The target is a response regulator receiver domain-containing protein from Psychroflexus.

Target sequence: MNFKTLLVDDDQVILFLHQKMCQLSNFDSQAITLDSGEKLLDYLKQNDDDKADFVIFLDINMPGLNAWDVLDHLKNNKILAELYIILVTSSVDNADKTKAKDYNLILDFIEKPIKVEQLKDLQKHPGLQHLF

Starting binder sequence: SESEEEIKIIRKRLPQMKQILKEAMKVAKIIGDEDQNIKVFARILRRLRKLLKKIEKIRDEENREYFQEIVEELIEEAEEVLEELLKEAN

Co-folded model of the target and the binder:
Amino acid sequence: MNFKTLLVDDDQVILFLHQKMCQLSNFDSQAITLDSGEKLLDYLKQNDDDKADFVIFLDINMPGLNAWDVLDHLKNNKILAELYIILVTSSVDNADKTKAKDYNLILDFIEKPIKVEQLKDLQKHPGLQHLF
Amino acid sequence: SESEEEIKIIRKRLPQMKQILKEAMKVAKIIGDEDQNIKVFARILRRLRKLLKKIEKIRDEENREYFQEIVEELIEEAEEVLEELLKEAN
């Protein structure tokens, strides 16, 4: 396994479930949980490396820095690590899909809670399968 | 109005809580970490009880009764799982 999974959501129940779903799907048995956009940005800055790959499940609606704030920061403050971002939302809507087109880093949307089968399908995603 | 806005929020929140409970029940059956599962179900139950208190304040009787029936069923399901987890931990 050549990557680290970052689970980003302000909801502790969601973080627990997603961590267990990553374990059960064999996506990542040691996924890291971060409970804010600020903590995500701090983690990426502290662990930036040109050999690092981060798969990030990023909740859209967090208090403080939301997903779009995080993505804007990453667009304006390039880091060395490779980032693979999946947006996580309570409901996928067309406004979010349209806005996501402004960001090359976003691979997909998933409605929370994420299920084991969705994580198994993501292992075959053309943008992610080289990591497995 | 405030009442209509609250009803709209609850209509979105209930299916999300149902799905969260469903997935948590699947995890509890497969992963035997009873302490973590107990904590998760306790949090789910607290959220459901808070939601029930908000629903009880809805003046529209039809919506109130509809939402109450759904949440009370979810509370019963969560309580049953929590009781079983507590028995297994002891």

All structures and binding outcomes here are computed predictions, and none comes from a laboratory measurement.

## Design 1

How does the binder fare with E23L+R43T+R47M, taking the starting sequence as the reference?

Prediction: It is predicted to bind worse. In binder helix 1, Leu23 keeps target Pro113 and adds Met21. In helix 2, Thr43 still meets target Val13, but Met47 gives up arginine's Val13 contact and its salt bridge to target Asp11. Losing that charge pair may be the cost, though the swaps are not separated.

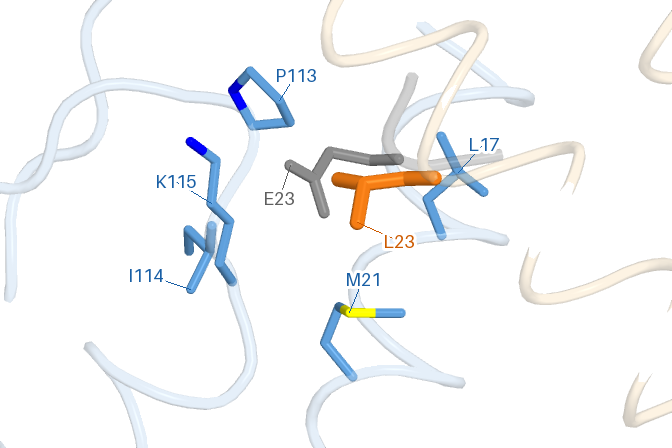
E23L near target Leu17, Met21 and Pro113, with the old side chain gray, the new one orange and target residues blue. Throughout, dashed lines are the polar contacts of just the one model drawn; the description keeps to bonds found in a majority of the models.

## Design 2

What does Q36R do in helix 2?

Prediction: Predicted binding is about the same, so the reference stays. Arginine lies against target Phe16 as glutamine does. Binder Asp33 gains a salt bridge to target Lys20 and binder Asn37 reaches target Phe16, without evident benefit.

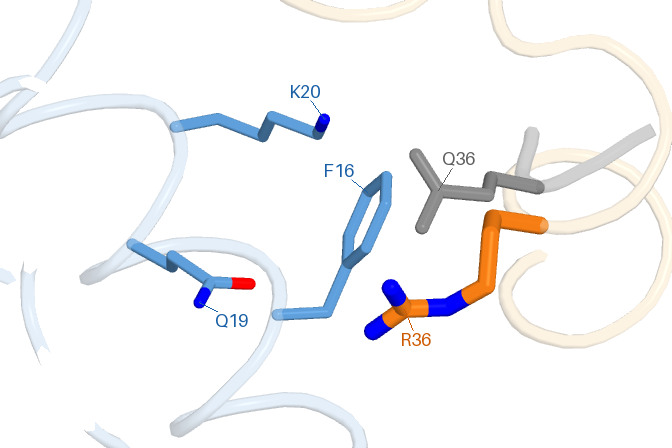
Q36R beside target Phe16, Gln19 and Lys20.

## Design 3

What if Q36L+N37I+V40I makes helix 2 more hydrophobic?

Prediction: The design is predicted to bind far worse. In the reference, binder Gln36 and Val40 rest on target Phe16, which binder Asn37 only grazes. The variant cannot be placed reliably on the target, so there are no new contacts to interpret.

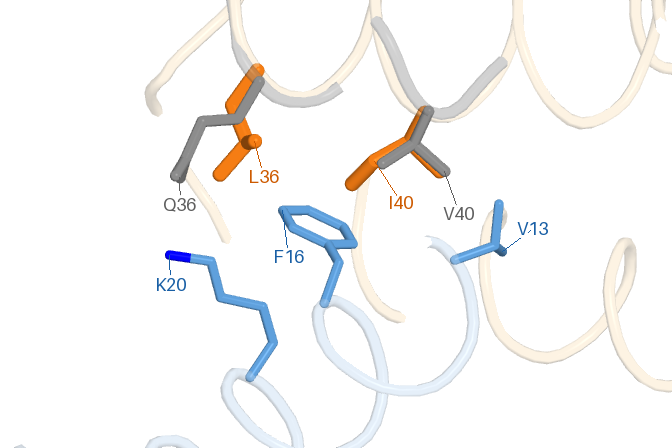
Q36L+V40I laid onto the earlier pose, with target Val13, Phe16 and Lys20.

## Design 4

How does I30V+I31V+Q36Y, around the loop joining helices 1 and 2, compare?

Prediction: Binding is predicted to be worse. Both valines keep roughly the contacts of the isoleucines they replace. Binder Tyr36 touches target Phe16 and Lys20 and hydrogen-bonds to the Phe16 backbone, while binder Val27 trades target Phe16 for Met21. The altered packing may outweigh the new hydrogen bond.

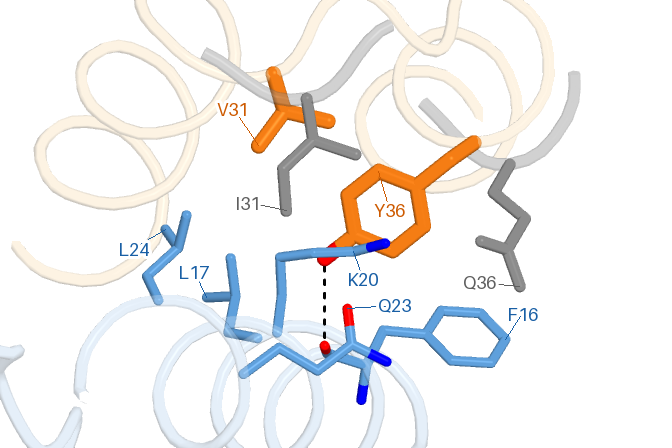
Q36Y+I31V near target Phe16, Lys20 and Leu24.

## Design 5

What follows from Q19F+I20Q+Q36S?

Prediction: This combination is predicted to bind far worse, and its placement is uncertain. In the reference, binder Gln19 meets target Pro113, binder Ile20 meets target Ile14 and Pro113, and binder Gln36 meets target Phe16. Polar glutamine may suit the hydrophobic surroundings of position 20 poorly, but any of the swaps could contribute.

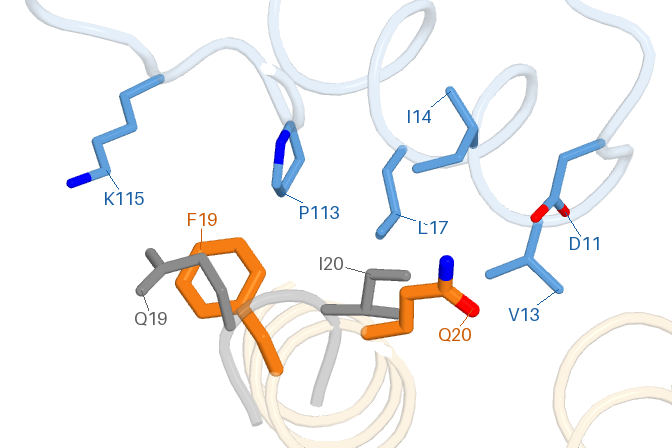
I20Q+Q19F with target Ile14, Leu17 and Pro113.

## Design 6

What happens with E23S in helix 1?

Prediction: The design is predicted to bind better and becomes the reference. Serine retains glutamate's contact with target Pro113 and adds Leu17. Binder Gln19 gains a hydrogen bond to target Lys115, and binder Ile30 settles against target Leu24. Both also appear in Design 1, so the likelier explanation is that a small, uncharged residue fits this nonpolar patch.

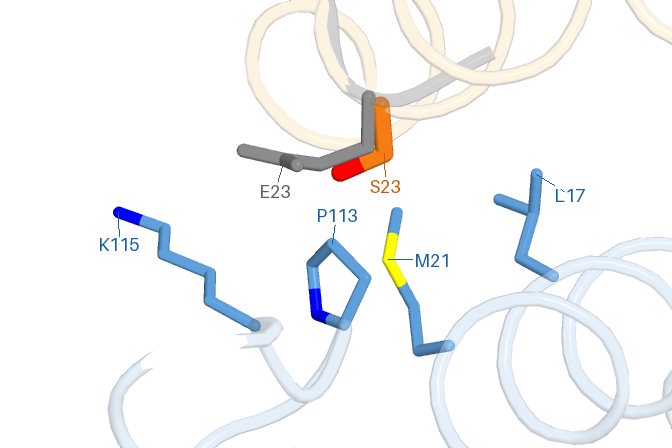
E23S near target Leu17, Pro113 and Lys115.

## Design 7

With E23S in place, what is the effect of P15H+K29A+R47Q?

Prediction: Better binding is predicted, and all three swaps join the reference. Binder Gln47 replaces the salt bridge to target Asp11 with a hydrogen bond and leaves Val13, while binder Ile30 loses target Leu24. Binder positions 15 and 29 have no lasting target contact before or after. The contacts do not explain the gain, although removing proline may steady helix 1.

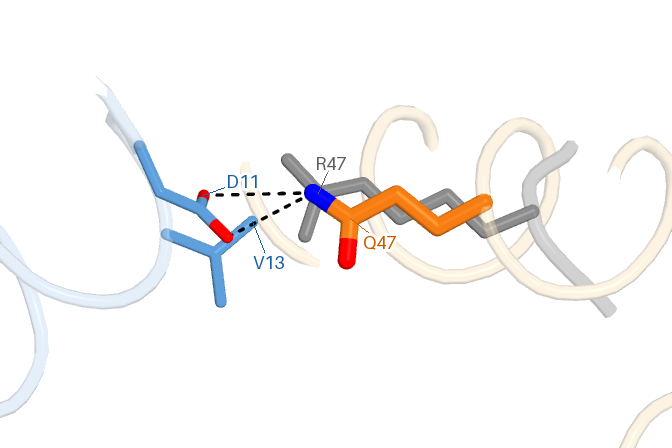
R47Q beside target Asp11 and Val13.

## Design 8

Does I20V in helix 1 make a difference?

Prediction: It is predicted to bind about as well as the reference, which keeps isoleucine. Valine, a carbon shorter, holds target Pro113 but loses Ile14, suggesting that this contact is dispensable.

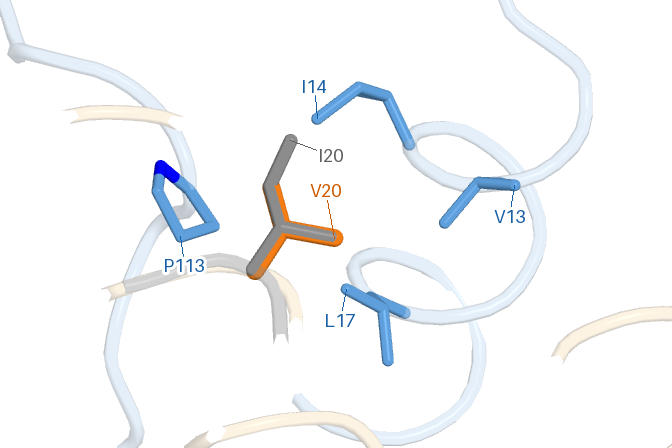
I20V near target Ile14, Leu17 and Pro113.

## Design 9

What does the charge reversal K22E do?

Prediction: Modelled binding is essentially unchanged, and the swap is not kept. Neither side chain at this helix 1 position engages the target consistently, which probably explains the tolerance.

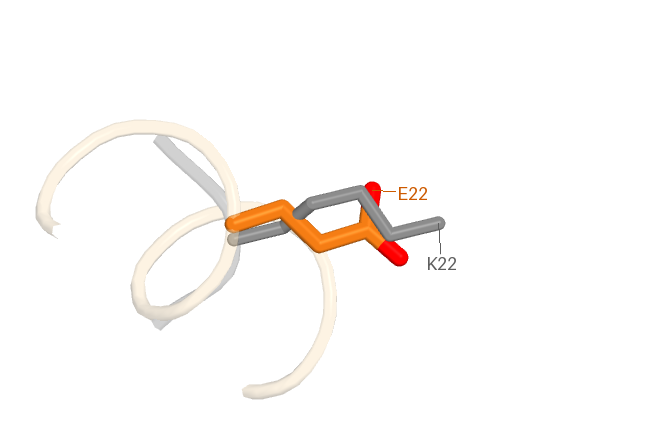
K22E, with no target residue near enough to draw.

## Design 10

How do I20V+R43L+N63K behave together?

Prediction: They leave predicted binding about level, and the reference stands. Binder Val20 meets target Leu17 and Pro113 instead of Ile14 and Pro113. Binder Leu43 keeps target Val13 but drops Gln12. Binder position 63, in helix 3, has no stable target partner either way.

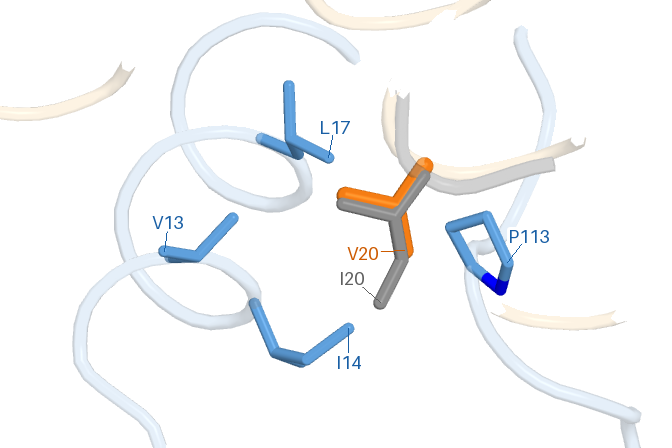
I20V with target Val13, Ile14, Leu17 and Pro113.

## Design 11

What about D33L+E72N, in the loop and helix 3 respectively?

Prediction: The pair is predicted to bind far worse. Neither position holds a target contact before or after, yet binder Ile20 loses target Pro113 and binder Gln36 loses the reference's hydrogen bond to target Lys20. The effect seems indirect: aspartate often supports turns, so replacing it might shift the helices, but E72N cannot be excluded.

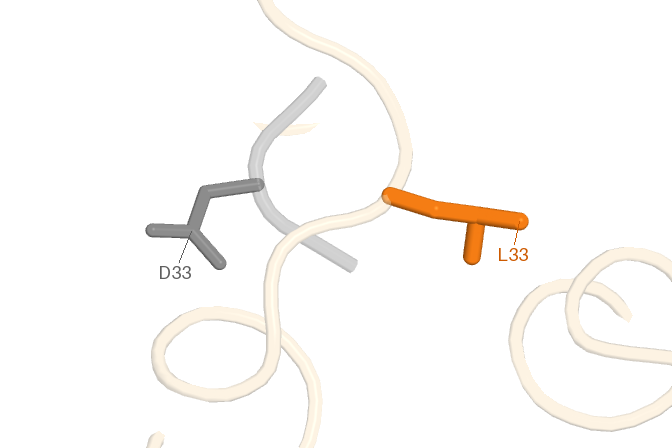
D33L, with the old binder laid onto the new pose and no target residue within drawing range.

## Design 12

What does R43L do alone?

Prediction: Little change in binding is predicted, so arginine stays. Leucine gives up target Gln12 but still covers Val13, perhaps doing the same job as the hydrocarbon stretch of arginine.

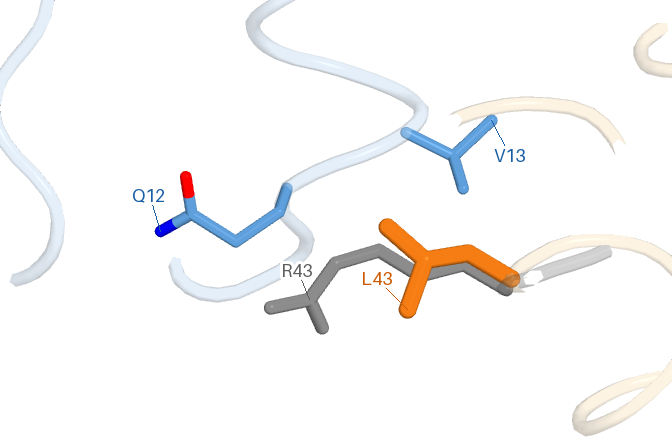
R43L beside target Gln12 and Val13.

## Design 13

How does K12I+Q16L in helix 1 fare?

Prediction: It is predicted to bind better, making it the new reference. Binder Lys12 only skims target Ser91, whereas Ile12 sits against Ser90 and Ser91. Binder Gln16 brushes target Ser90 and Lys112, whereas Leu16 rests on that lysine. Although binder Ile20 loses target Pro113, the nonpolar pair plausibly helps by extending the packed surface. Neither swap is tested alone.

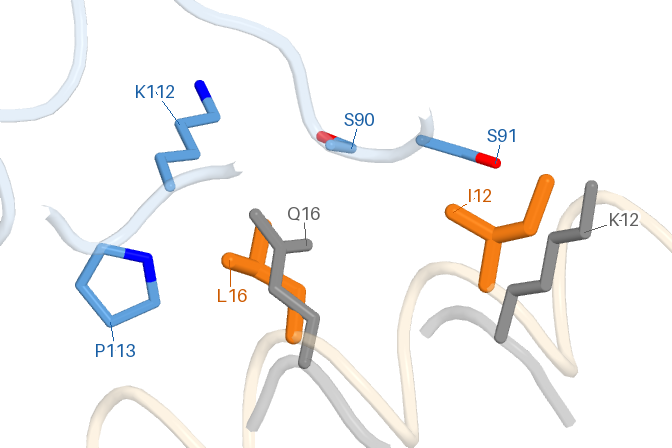
Q16L+K12I near target Ser90, Ser91 and Lys112.

## Design 14

What results from S23K+V40Y+R43S?

Prediction: Far worse binding is predicted. Binder Lys23 keeps target Leu17, and binder Tyr40 keeps target Phe16 while adding packing and a backbone hydrogen bond at Val13. However, binder Ser43 loses target Gln12 and scarcely reaches Val13, binder Val27 leaves target Phe16, and binder Gln47 loses its bond to target Asp11. The larger side chains may displace their neighbours.

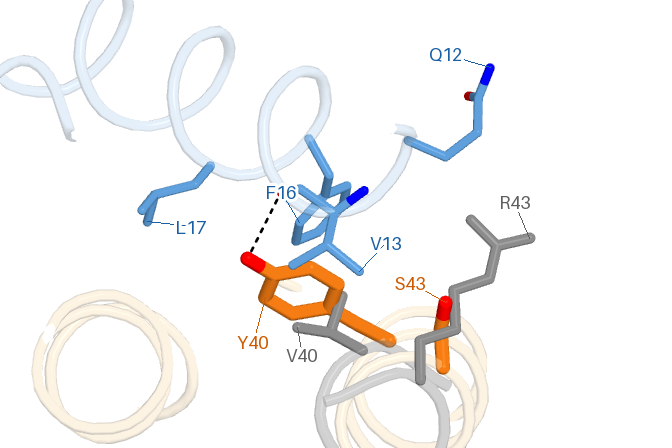
V40Y+R43S with target Gln12, Val13 and Phe16.

## Design 15

What if I20F+S23W puts aromatic rings on helix 1?

Prediction: The variant is predicted to bind far worse, with no dependable bound arrangement. In the reference, binder Ile20 and Ser23 lie against target Ile14 and Leu17 respectively. The rings may be too bulky there, despite the hydrophobic surface.

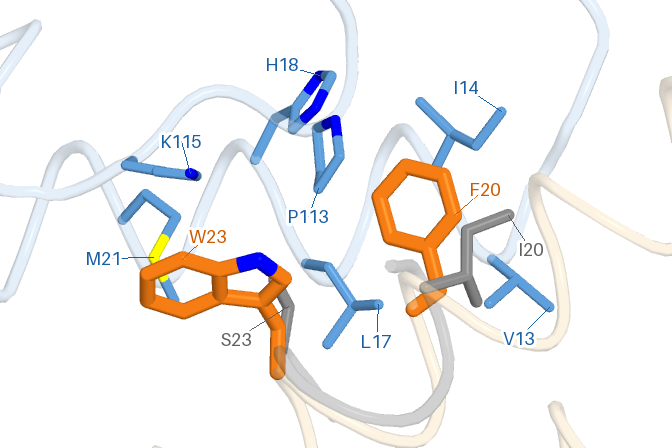
I20F+S23W near target Ile14, Leu17 and Pro113.

## Design 16

Does I31L in the loop change anything?

Prediction: Expected binding is much the same, and the reference is retained. Leucine contacts target Lys20 and Leu24 just as isoleucine does, so the branching appears unimportant.

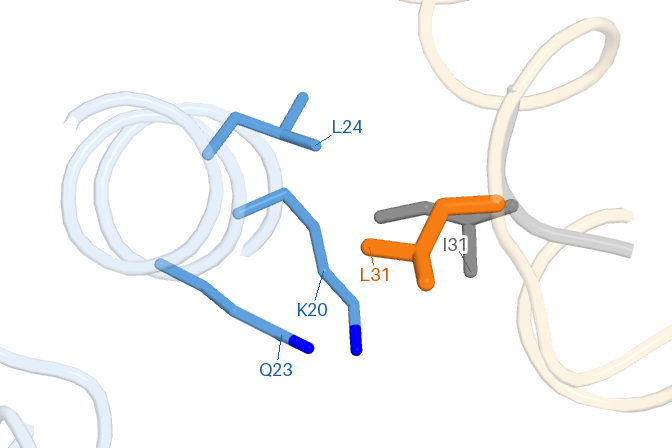
I31L beside target Lys20, Gln23 and Leu24.

## Design 17

How does R13K+I20V+K26Q in helix 1 compare?

Prediction: It is predicted to bind about equally well and is not carried forward. Binder position 13 loses a faint contact with target Asp11, and binder position 26 remains without a regular partner. Binder Val20 exchanges target Ile14 for Leu17 and Pro113, apparently an even hydrophobic trade.

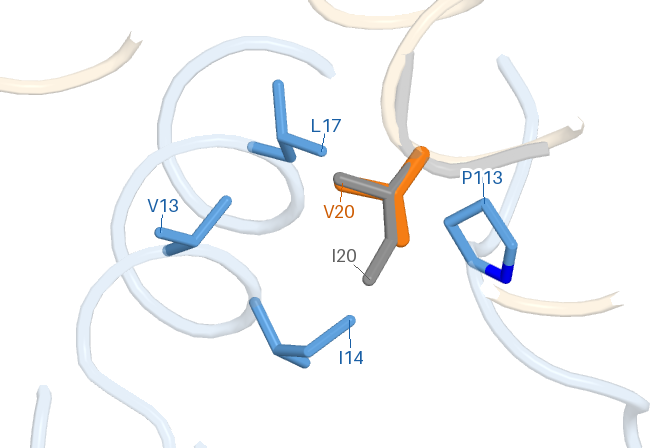
I20V among target Ile14, Leu17 and Pro113.

## Design 18

What does I30E do at the end of helix 1?

Prediction: Computed binding hardly moves, so isoleucine stays. Glutamate only brushes target Leu24, where isoleucine makes fuller contact, suggesting that this packing contributes little.

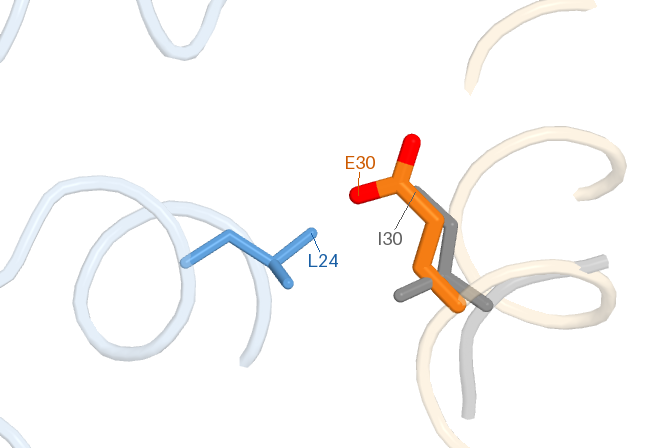
I30E beside target Leu24.

## What the predictions favor

The best overall is Design 13, which carries K12I+P15H+Q16L+E23S+K29A+R47Q. It is predicted to bind far better than the start, and its interface is modelled with confidence.

Final binder sequence: SESEEEIKIIRIRLHLMKQILKSAMKVAAIIGDEDQNIKVFARILRQLRKLLKKIEKIRDEENREYFQEIVEELIEEAEEVLEELLKEAN

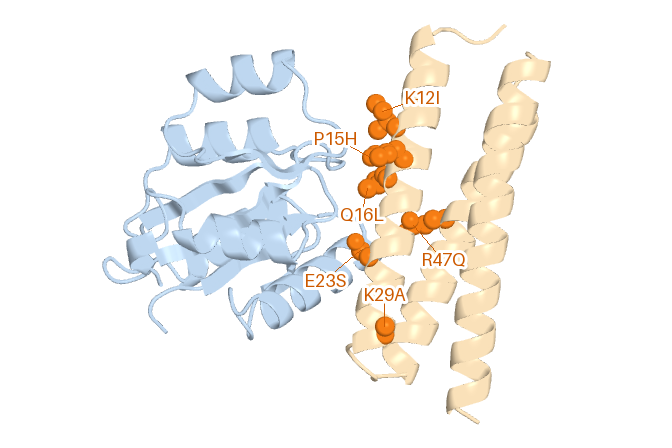
The final complex, with the target pale blue, the binder pale orange and side chains that differ from the start as orange spheres.

The predictions favor two helices presenting mostly medium-sized nonpolar side chains. On binder helix 1, Ile12 and Leu16 cover target Ser90, Ser91 and Lys112. Binder Gln19, Ile20 and Ser23 meet target Pro113, Ile14 and Leu17 respectively. Position 20 accepts isoleucine or valine, and small, uncharged serine does best among the residues tried at 23.

Binder Val27, Gln36 and Val40 surround target Phe16, binder Ile31 covers target Lys20 and Leu24, and binder Arg43 and Ile44 meet target Val13. Glutamines at binder positions 36 and 47 supply hydrogen bonds to target Lys20 and Asp11. Binder positions 22, 30, 31 and 43 tolerate the single swaps tried, as does 36 with arginine.

The predictions disfavor combinations that put large rings at binder positions 20 and 23, glutamine at 20, extra bulk at 40, methionine at 47 or leucine in place of the loop's Asp33. Each of these warnings comes from swaps made together, so none is tied to one residue alone.